Replacements in a minibinder against Yersinia pestis YPDSF_0962

The target, UPF0225 protein YPDSF_0962: MSELCPCGSILNYHECCGPYILGTQVAAKPAILMRSRYCAYVEKNVDYLIATWHPDCHAQEWRESIIQGFTKTVWHGLTVIAETPGRHPDEAFVEFIARFTDADNAQITAMHERSRFLRIKEHWYYIDGIRPSLGRNDTCLCGSGKKHKKCCGR

The starting minibinder: ELRRALRRLRRAFERVMRENPDLDFSFDFDTPEGLEDFMGRFFMLSGDRELREAMREVLRAQQ

The site includes the target's aromatic Tyr41, Trp53, Trp62 and Phe100, along with charged residues such as Lys72, Asp102 and Arg131. The binder meets it with its second and third helices and nearby loops. All structures and changes in binding described here are predicted, not measured.

Q: Binder Phe43 packs against target Tyr41, Gly69 and Trp75, and its helix 2 neighbor Met44 against target Thr73 and Phe100. Does changing Phe43 to Tyr and Met44 to Pro render the binder less effective?

A: Yes, it is predicted to be less effective, so the starting design remains the running best. The pose shifts, putting Tyr43 against target Trp62 and Pro44 against target Tyr41. Proline lacks the backbone hydrogen a helix needs and is the likelier culprit, though neither replacement is tested alone.

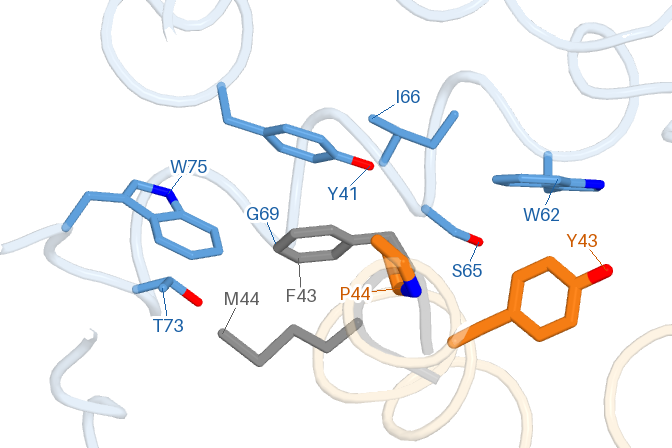
Phe43 to Tyr and Met44 to Pro, with old side chains gray, new ones orange, and target residues including Tyr41 and Trp62 blue. Only one of the repeated predictions is pictured each time, with dashes for its possible hydrogen bonds; the text goes by what most predictions agree on, which may be fewer bonds.

Q: In helix 2, binder Arg41 forms salt bridges with target Asp102 and Asp104 but lies against the like-charged Lys72. Binder Phe42 rests on target Trp62. Does changing Arg41 to Trp and Phe42 to Ile help or hurt?

A: Neither, by prediction, and the mutant is set aside. Trp41 packs against target Lys72, Thr73, Phe100 and Asp102, while Ile42 hardly reaches target Trp62. New packing may offset the lost salt bridges and aromatic contact.

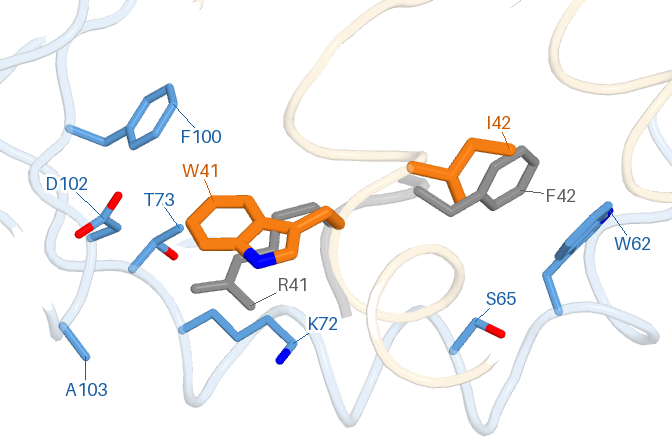
Arg41 to Trp and Phe42 to Ile, with target Trp62, Lys72 and Asp102.

Q: Binder Gly40, in helix 2, only grazes target Ser65, Gln68, Gly69 and Lys72. True or false: Gly40 to Val would cost some binding.

A: False; it gains predicted binding and becomes the running best. Val40 packs against target Gln68 and Lys72, probably filling space that glycine leaves empty.

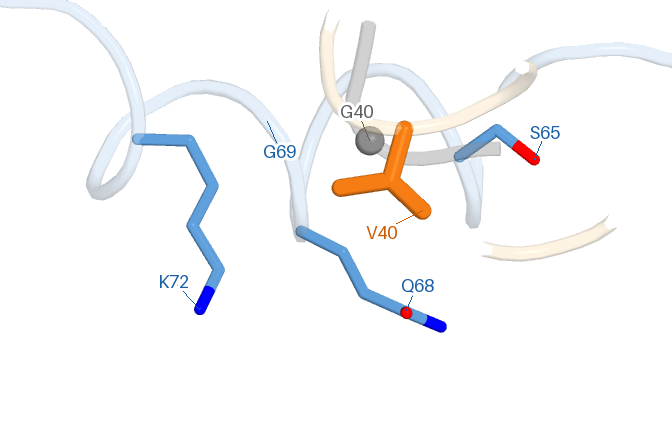
Gly40 to Val, with target Gln68 and Lys72.

Q: Binder Glu19, in helix 1, lies against target Arg131, loop residue Asp22 brushes target Thr109, and Phe43 now rests on target Trp62. Does changing Glu19 to Met, Asp22 to Gly and Phe43 to Tyr reduce affinity?

A: No, computed affinity seems steady, and the running best stands. In a shifted pose, Met19 has no lasting contact, Gly22 makes a backbone hydrogen bond with target Cys152, and Tyr43 meets target Tyr41 and Gly69 and hydrogen-bonds to Thr73. Tyrosine appears tolerable here, adding to the suspicion of the earlier proline.

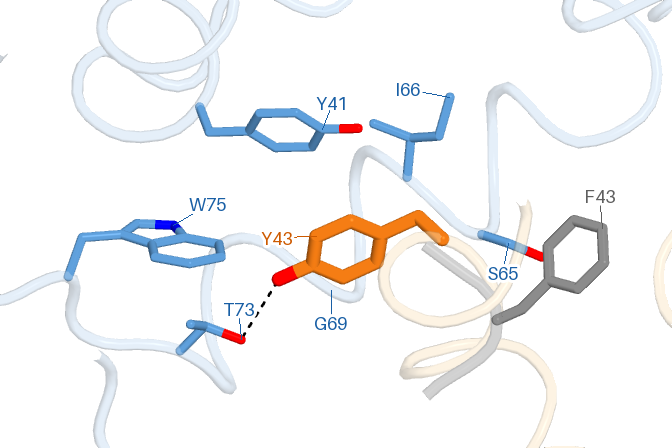
Phe43 to Tyr, with the old binder laid onto the new pose and target Tyr41, Gly69 and Thr73.

Q: Binder Arg15, in helix 1, has no stable target contact. True or false: relative to the running best, Arg15 to Glu would favor binding.

A: False; predicted binding is essentially unaffected, and Arg15 stays. The pose shifts, but Glu15 only skims target Cys151, suggesting a position too peripheral for charge to matter much.

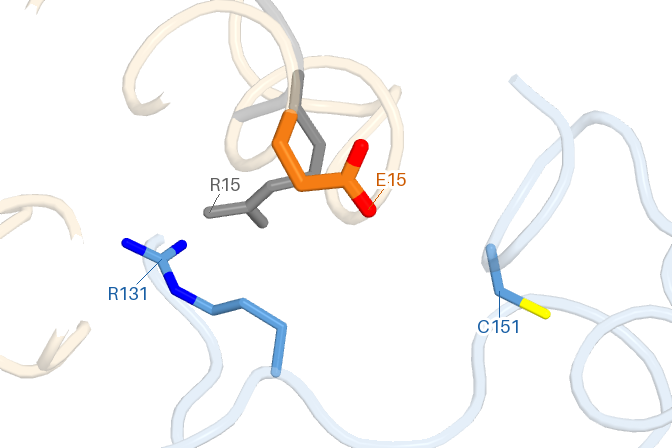
Arg15 to Glu, with target Arg131 and Cys151.

Q: Binder Glu19 lies against target Arg131. Is Glu19 to Val expected to increase affinity?

A: No; little change is expected, and the replacement is not kept. Val19 also packs against target Arg131, so this contact seems not to need a negative charge.

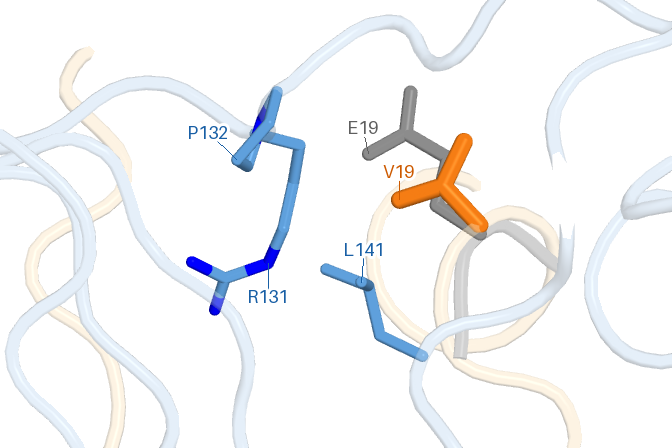
Glu19 to Val, with target Arg131, Pro132 and Leu141.

Q: In helix 2, binder Met39 touches target Trp62 and Ser65, Arg41 pairs with target Asp102 and Asp104, and Ser46 grazes target Met111 and Glu113. Does changing Met39 to Lys, Arg41 to His and Ser46 to Pro render the binder less effective?

A: Yes, it is modelled as less effective and is dropped. Lys39 loses target Trp62, His41 trades the salt bridges for a hydrogen bond to target Asp102, and Pro46 adds no contact. Lost packing, weaker charge pairing and helix strain could each contribute.

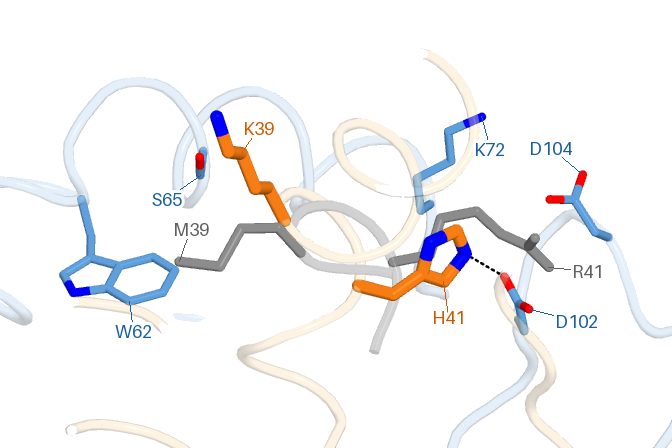
Arg41 to His and Met39 to Lys, with target Trp62, Asp102 and Asp104.

Q: Binder loop residue Leu23 sits against target Phe100 and Met111, and Phe43 against target Trp62. Does changing Leu23 to Met and Phe43 to Trp help or hurt?

A: Neither, as computed, so the running best is unchanged. The pose shifts, bringing Met23 to target Arg131 and Trp43 to target Trp75, Phe100 and Met111. One set of packing contacts seems to substitute for another.

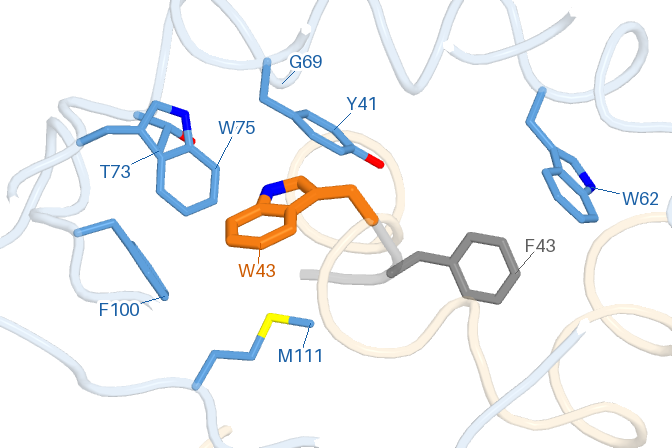
Phe43 to Trp, with target Trp75, Phe100 and Met111.

Q: Binder Val40 touches target Gln68 and Lys72. In helix 3, Arg52 lies on target Trp62 and hydrogen-bonds to the backbone of target Ile127. True or false: Val40 to Gly with Arg52 to Gln would cost some binding.

A: False; predicted binding is retained, though the mutant is not adopted. Gln52 keeps arginine's contacts, and in a shifted pose the Gly40 backbone hydrogen-bonds to target Gln68 and Gly69. These bonds may compensate for losing valine, whose advantage apparently depends on context.

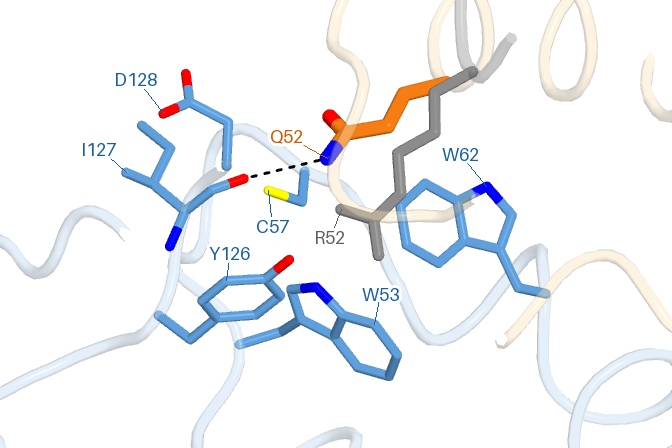
Arg52 to Gln, with target Trp62 and Ile127.

Q: Binder Leu23 contacts target Phe100 and Met111, while Gly47, in the loop after helix 2, hydrogen-bonds through its backbone to target Glu113 and Gly129. Does changing Leu23 to Tyr and Gly47 to Tyr reduce affinity?

A: No, predicted affinity seems to increase, and both replacements enter the running best. Tyr23 packs against target Phe100 and Thr109 and hydrogen-bonds to Arg131. Tyr47 keeps the backbone bond to target Gly129 and covers that residue, Glu113, Ile130 and Arg131. The rings plausibly bury more surface, but their contributions cannot be separated.

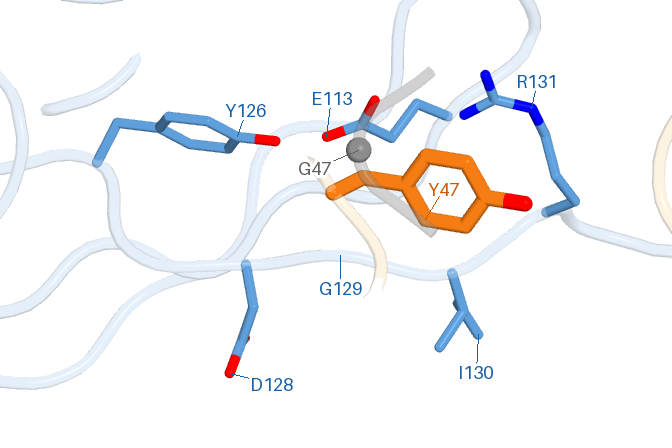
Gly47 to Tyr, with target Glu113, Gly129, Ile130 and Arg131.

Q: Binder Phe43 now touches target Tyr41 and Gly69, Ser46 skims target Trp53 and Tyr126, and Met55 in helix 3 meets target Trp62. True or false: relative to the running best, Phe43 to Val, Ser46 to Trp and Met55 to Val would together favor binding.

A: False; they are predicted to disfavor it strongly and are discarded. Val43 keeps only target Tyr41, Val55 still meets target Trp62, and Trp46 reaches target Trp53, Ala59 and Trp62. The contacts do not explain so large a loss, though valine's poor fit to helices or crowding by tryptophan might.

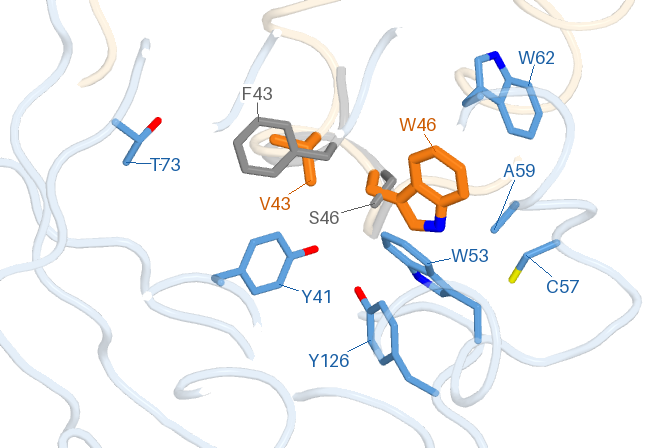
Ser46 to Trp and Phe43 to Val, with target Tyr41, Trp53 and Trp62.

Q: Binder Met39 now only brushes target Ser65. Is Met39 to Gln expected to increase affinity?

A: No; a decrease is expected, and the mutant is dropped. Gln39 makes the same faint contact, which leaves the result unexplained locally. Elsewhere, binder Met55 and Arg56 lose target Trp62, so a polar residue may unsettle nearby packing.

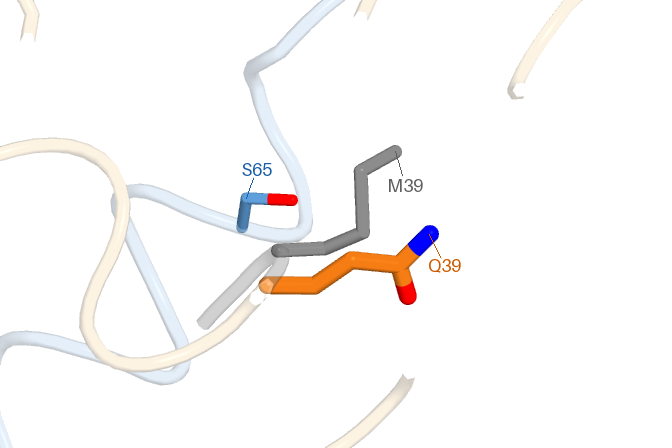
Met39 to Gln, with target Ser65.

Q: Binder Met39 grazes target Ser65, and Phe42 rests on target Trp62. Arg56, in helix 3, touches target His58 and Trp62 and forms a salt bridge with Glu61. Does changing Met39 to Tyr, Phe42 to Trp and Arg56 to Tyr render the binder less effective?

A: No, it is predicted to be more effective and becomes the running best. Tyr39 meets target Trp62, Trp42 nestles among target Trp53, Ala59, Trp62 and Ile66, and Tyr56 lies against target His58 and Glu61. Large rings probably suit this mostly nonpolar patch, though no single replacement can take the credit.

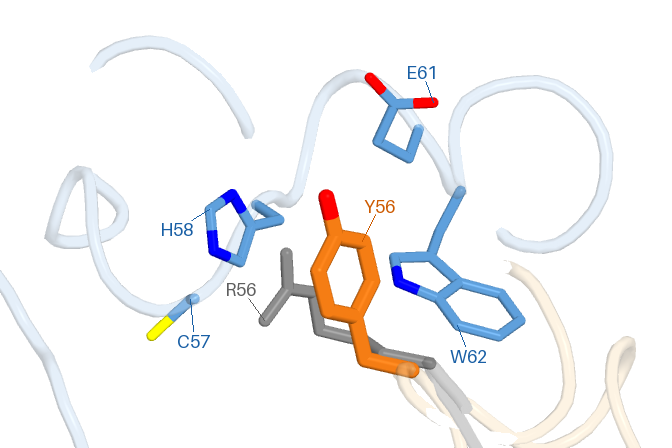
Arg56 to Tyr, with target His58, Glu61 and Trp62.

Q: Binder loop residue Phe25 hardly reaches target Asp102, and Glu36 in helix 2 has no lasting target contact. Does changing Phe25 to Asn and Glu36 to Asn help or hurt?

A: It hurts predicted binding greatly, and neither is kept. Asn25 has no stable contact and Asn36 only skims target Gln68, while binder Tyr23 loses target Thr109 and Arg131. Phe25 may support its loop, or asparagine may weaken helix 2.

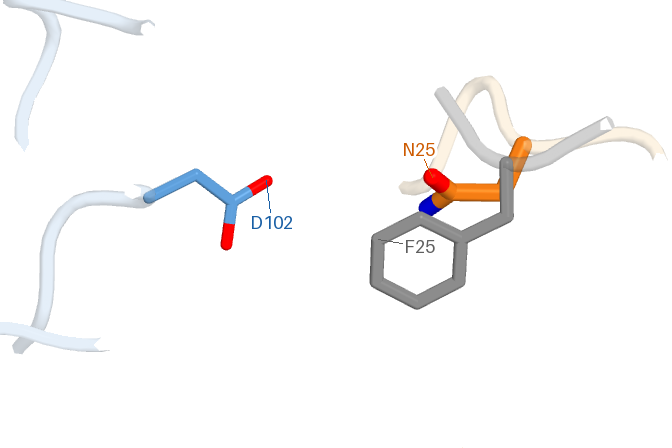
Phe25 to Asn, with target Asp102.

Q: In the binder's loops, Tyr23 contacts target Phe100, Thr109 and Arg131, Tyr47 covers target Glu113 and Gly129 through Arg131, and Asp48 brushes target Gly129. True or false: Tyr23 to Ser, Tyr47 to Ser and Asp48 to Asn would cost some binding.

A: True, much predicted binding is lost, and the running best stands. Ser23 has no steady contact, Ser47 hydrogen-bonds to target Glu113 and Gly129 without the ring's packing, and Asn48 remains marginal. Hydrogen bonds alone seem a poor substitute for aromatic bulk.

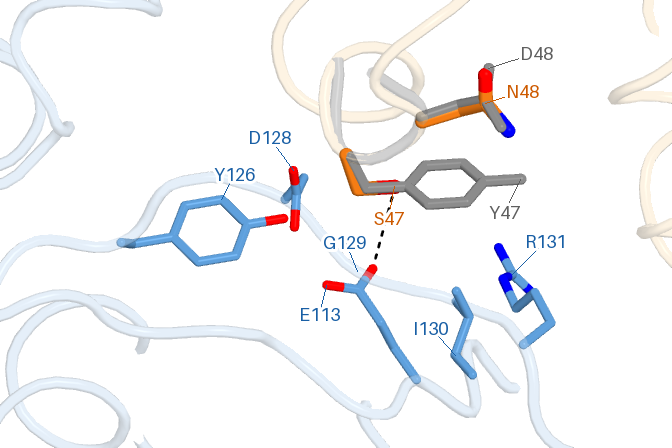
Tyr47 to Ser and Asp48 to Asn, with target Glu113, Gly129 and Arg131.

Q: Binder Tyr39 rests on target Trp62, and Ser46 lightly touches target Trp53 and Ile127. Does changing Tyr39 to Ser and Ser46 to Met reduce affinity?

A: Yes, computed affinity seems to fall sharply, and the mutant is rejected. Ser39 only grazes target Ser65. Met46 reaches target Trp53, while binder Trp42 loses target Trp53, Ala59 and Ile66. Methionine may compete for Trp42's space, or removing Tyr39 may leave that ring unsupported.

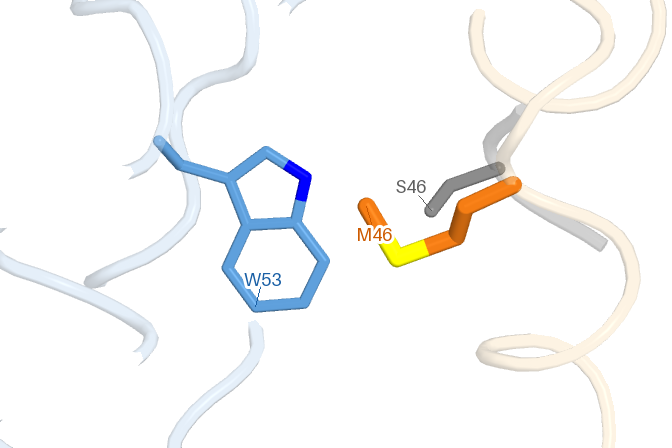
Ser46 to Met, with target Trp53.

Q: Binder Val40 touches target Gln68 and Lys72, Tyr47 covers the target strand around Gly129, and Arg49 in helix 3 sits near the like-charged target Arg116. True or false: relative to the running best, Val40 to Asn, Tyr47 to Asn and Arg49 to Ala would favor binding.

A: False; they strongly disfavor predicted binding and are not kept. The mutant cannot be placed reliably on the target, so its contacts are unknown. Lost valine and tyrosine packing is a plausible cause.

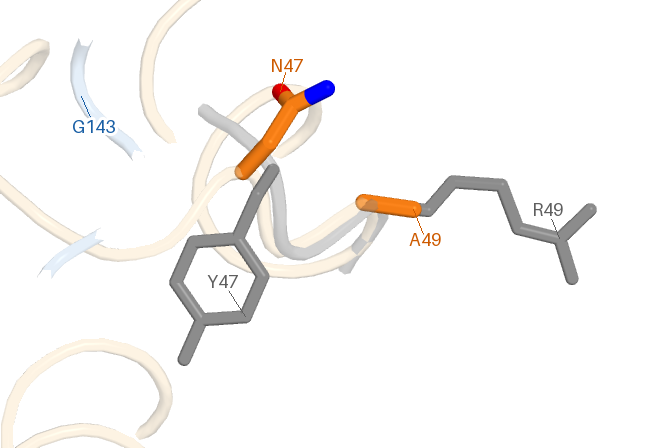
Tyr47 to Asn and Arg49 to Ala, with the old binder laid onto the new pose and target Gly143.

The overall best design carries Leu23 to Tyr, Met39 to Tyr, Gly40 to Val, Phe42 to Trp, Gly47 to Tyr and Arg56 to Tyr. It is predicted to bind far better than the start, with a confidently modelled interface.

Its sequence: ELRRALRRLRRAFERVMRENPDYDFSFDFDTPEGLEDFYVRWFMLSYDRELREAMYEVLRAQQ

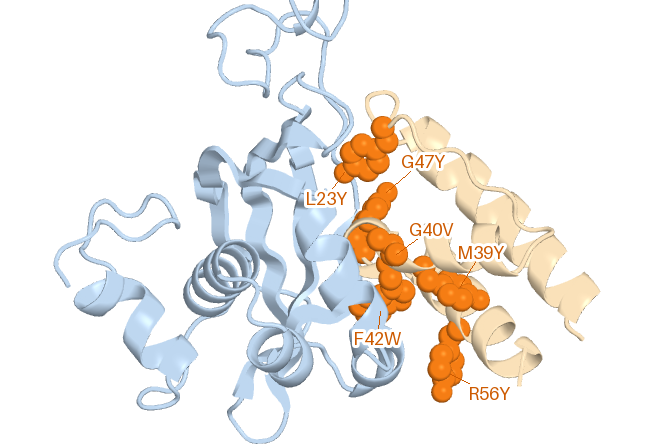
The final complex, with the target pale blue, the binder pale orange, and side chains that differ from the start as orange spheres.

The predictions favor broad aromatic packing. Binder Tyr39 and Trp42, joined by Met55 and Leu59, gather around target Trp62, with binder Tyr56 on target His58 and Glu61. In the loops, binder Tyr23 spans target Phe100 and Arg131, and Tyr47 covers target Gly129 while keeping its backbone bond. These rings arrive in groups, and only the small nonpolar Val40 shows a gain alone. Binder position 43 appears to accept different aromatic rings, while the salt bridge from Arg41 to target Asp102 seems exchangeable for packing.

The predictions argue against polar, nonaromatic residues at binder position 39, small polar residues in place of the loop tyrosines, and proline in helix 2. They also favor keeping Ser46 small and leaving Phe25 and Glu36 in place despite their scant contact with the target. Apart from Met39 to Gln, these cautions rest on mutants with several replacements.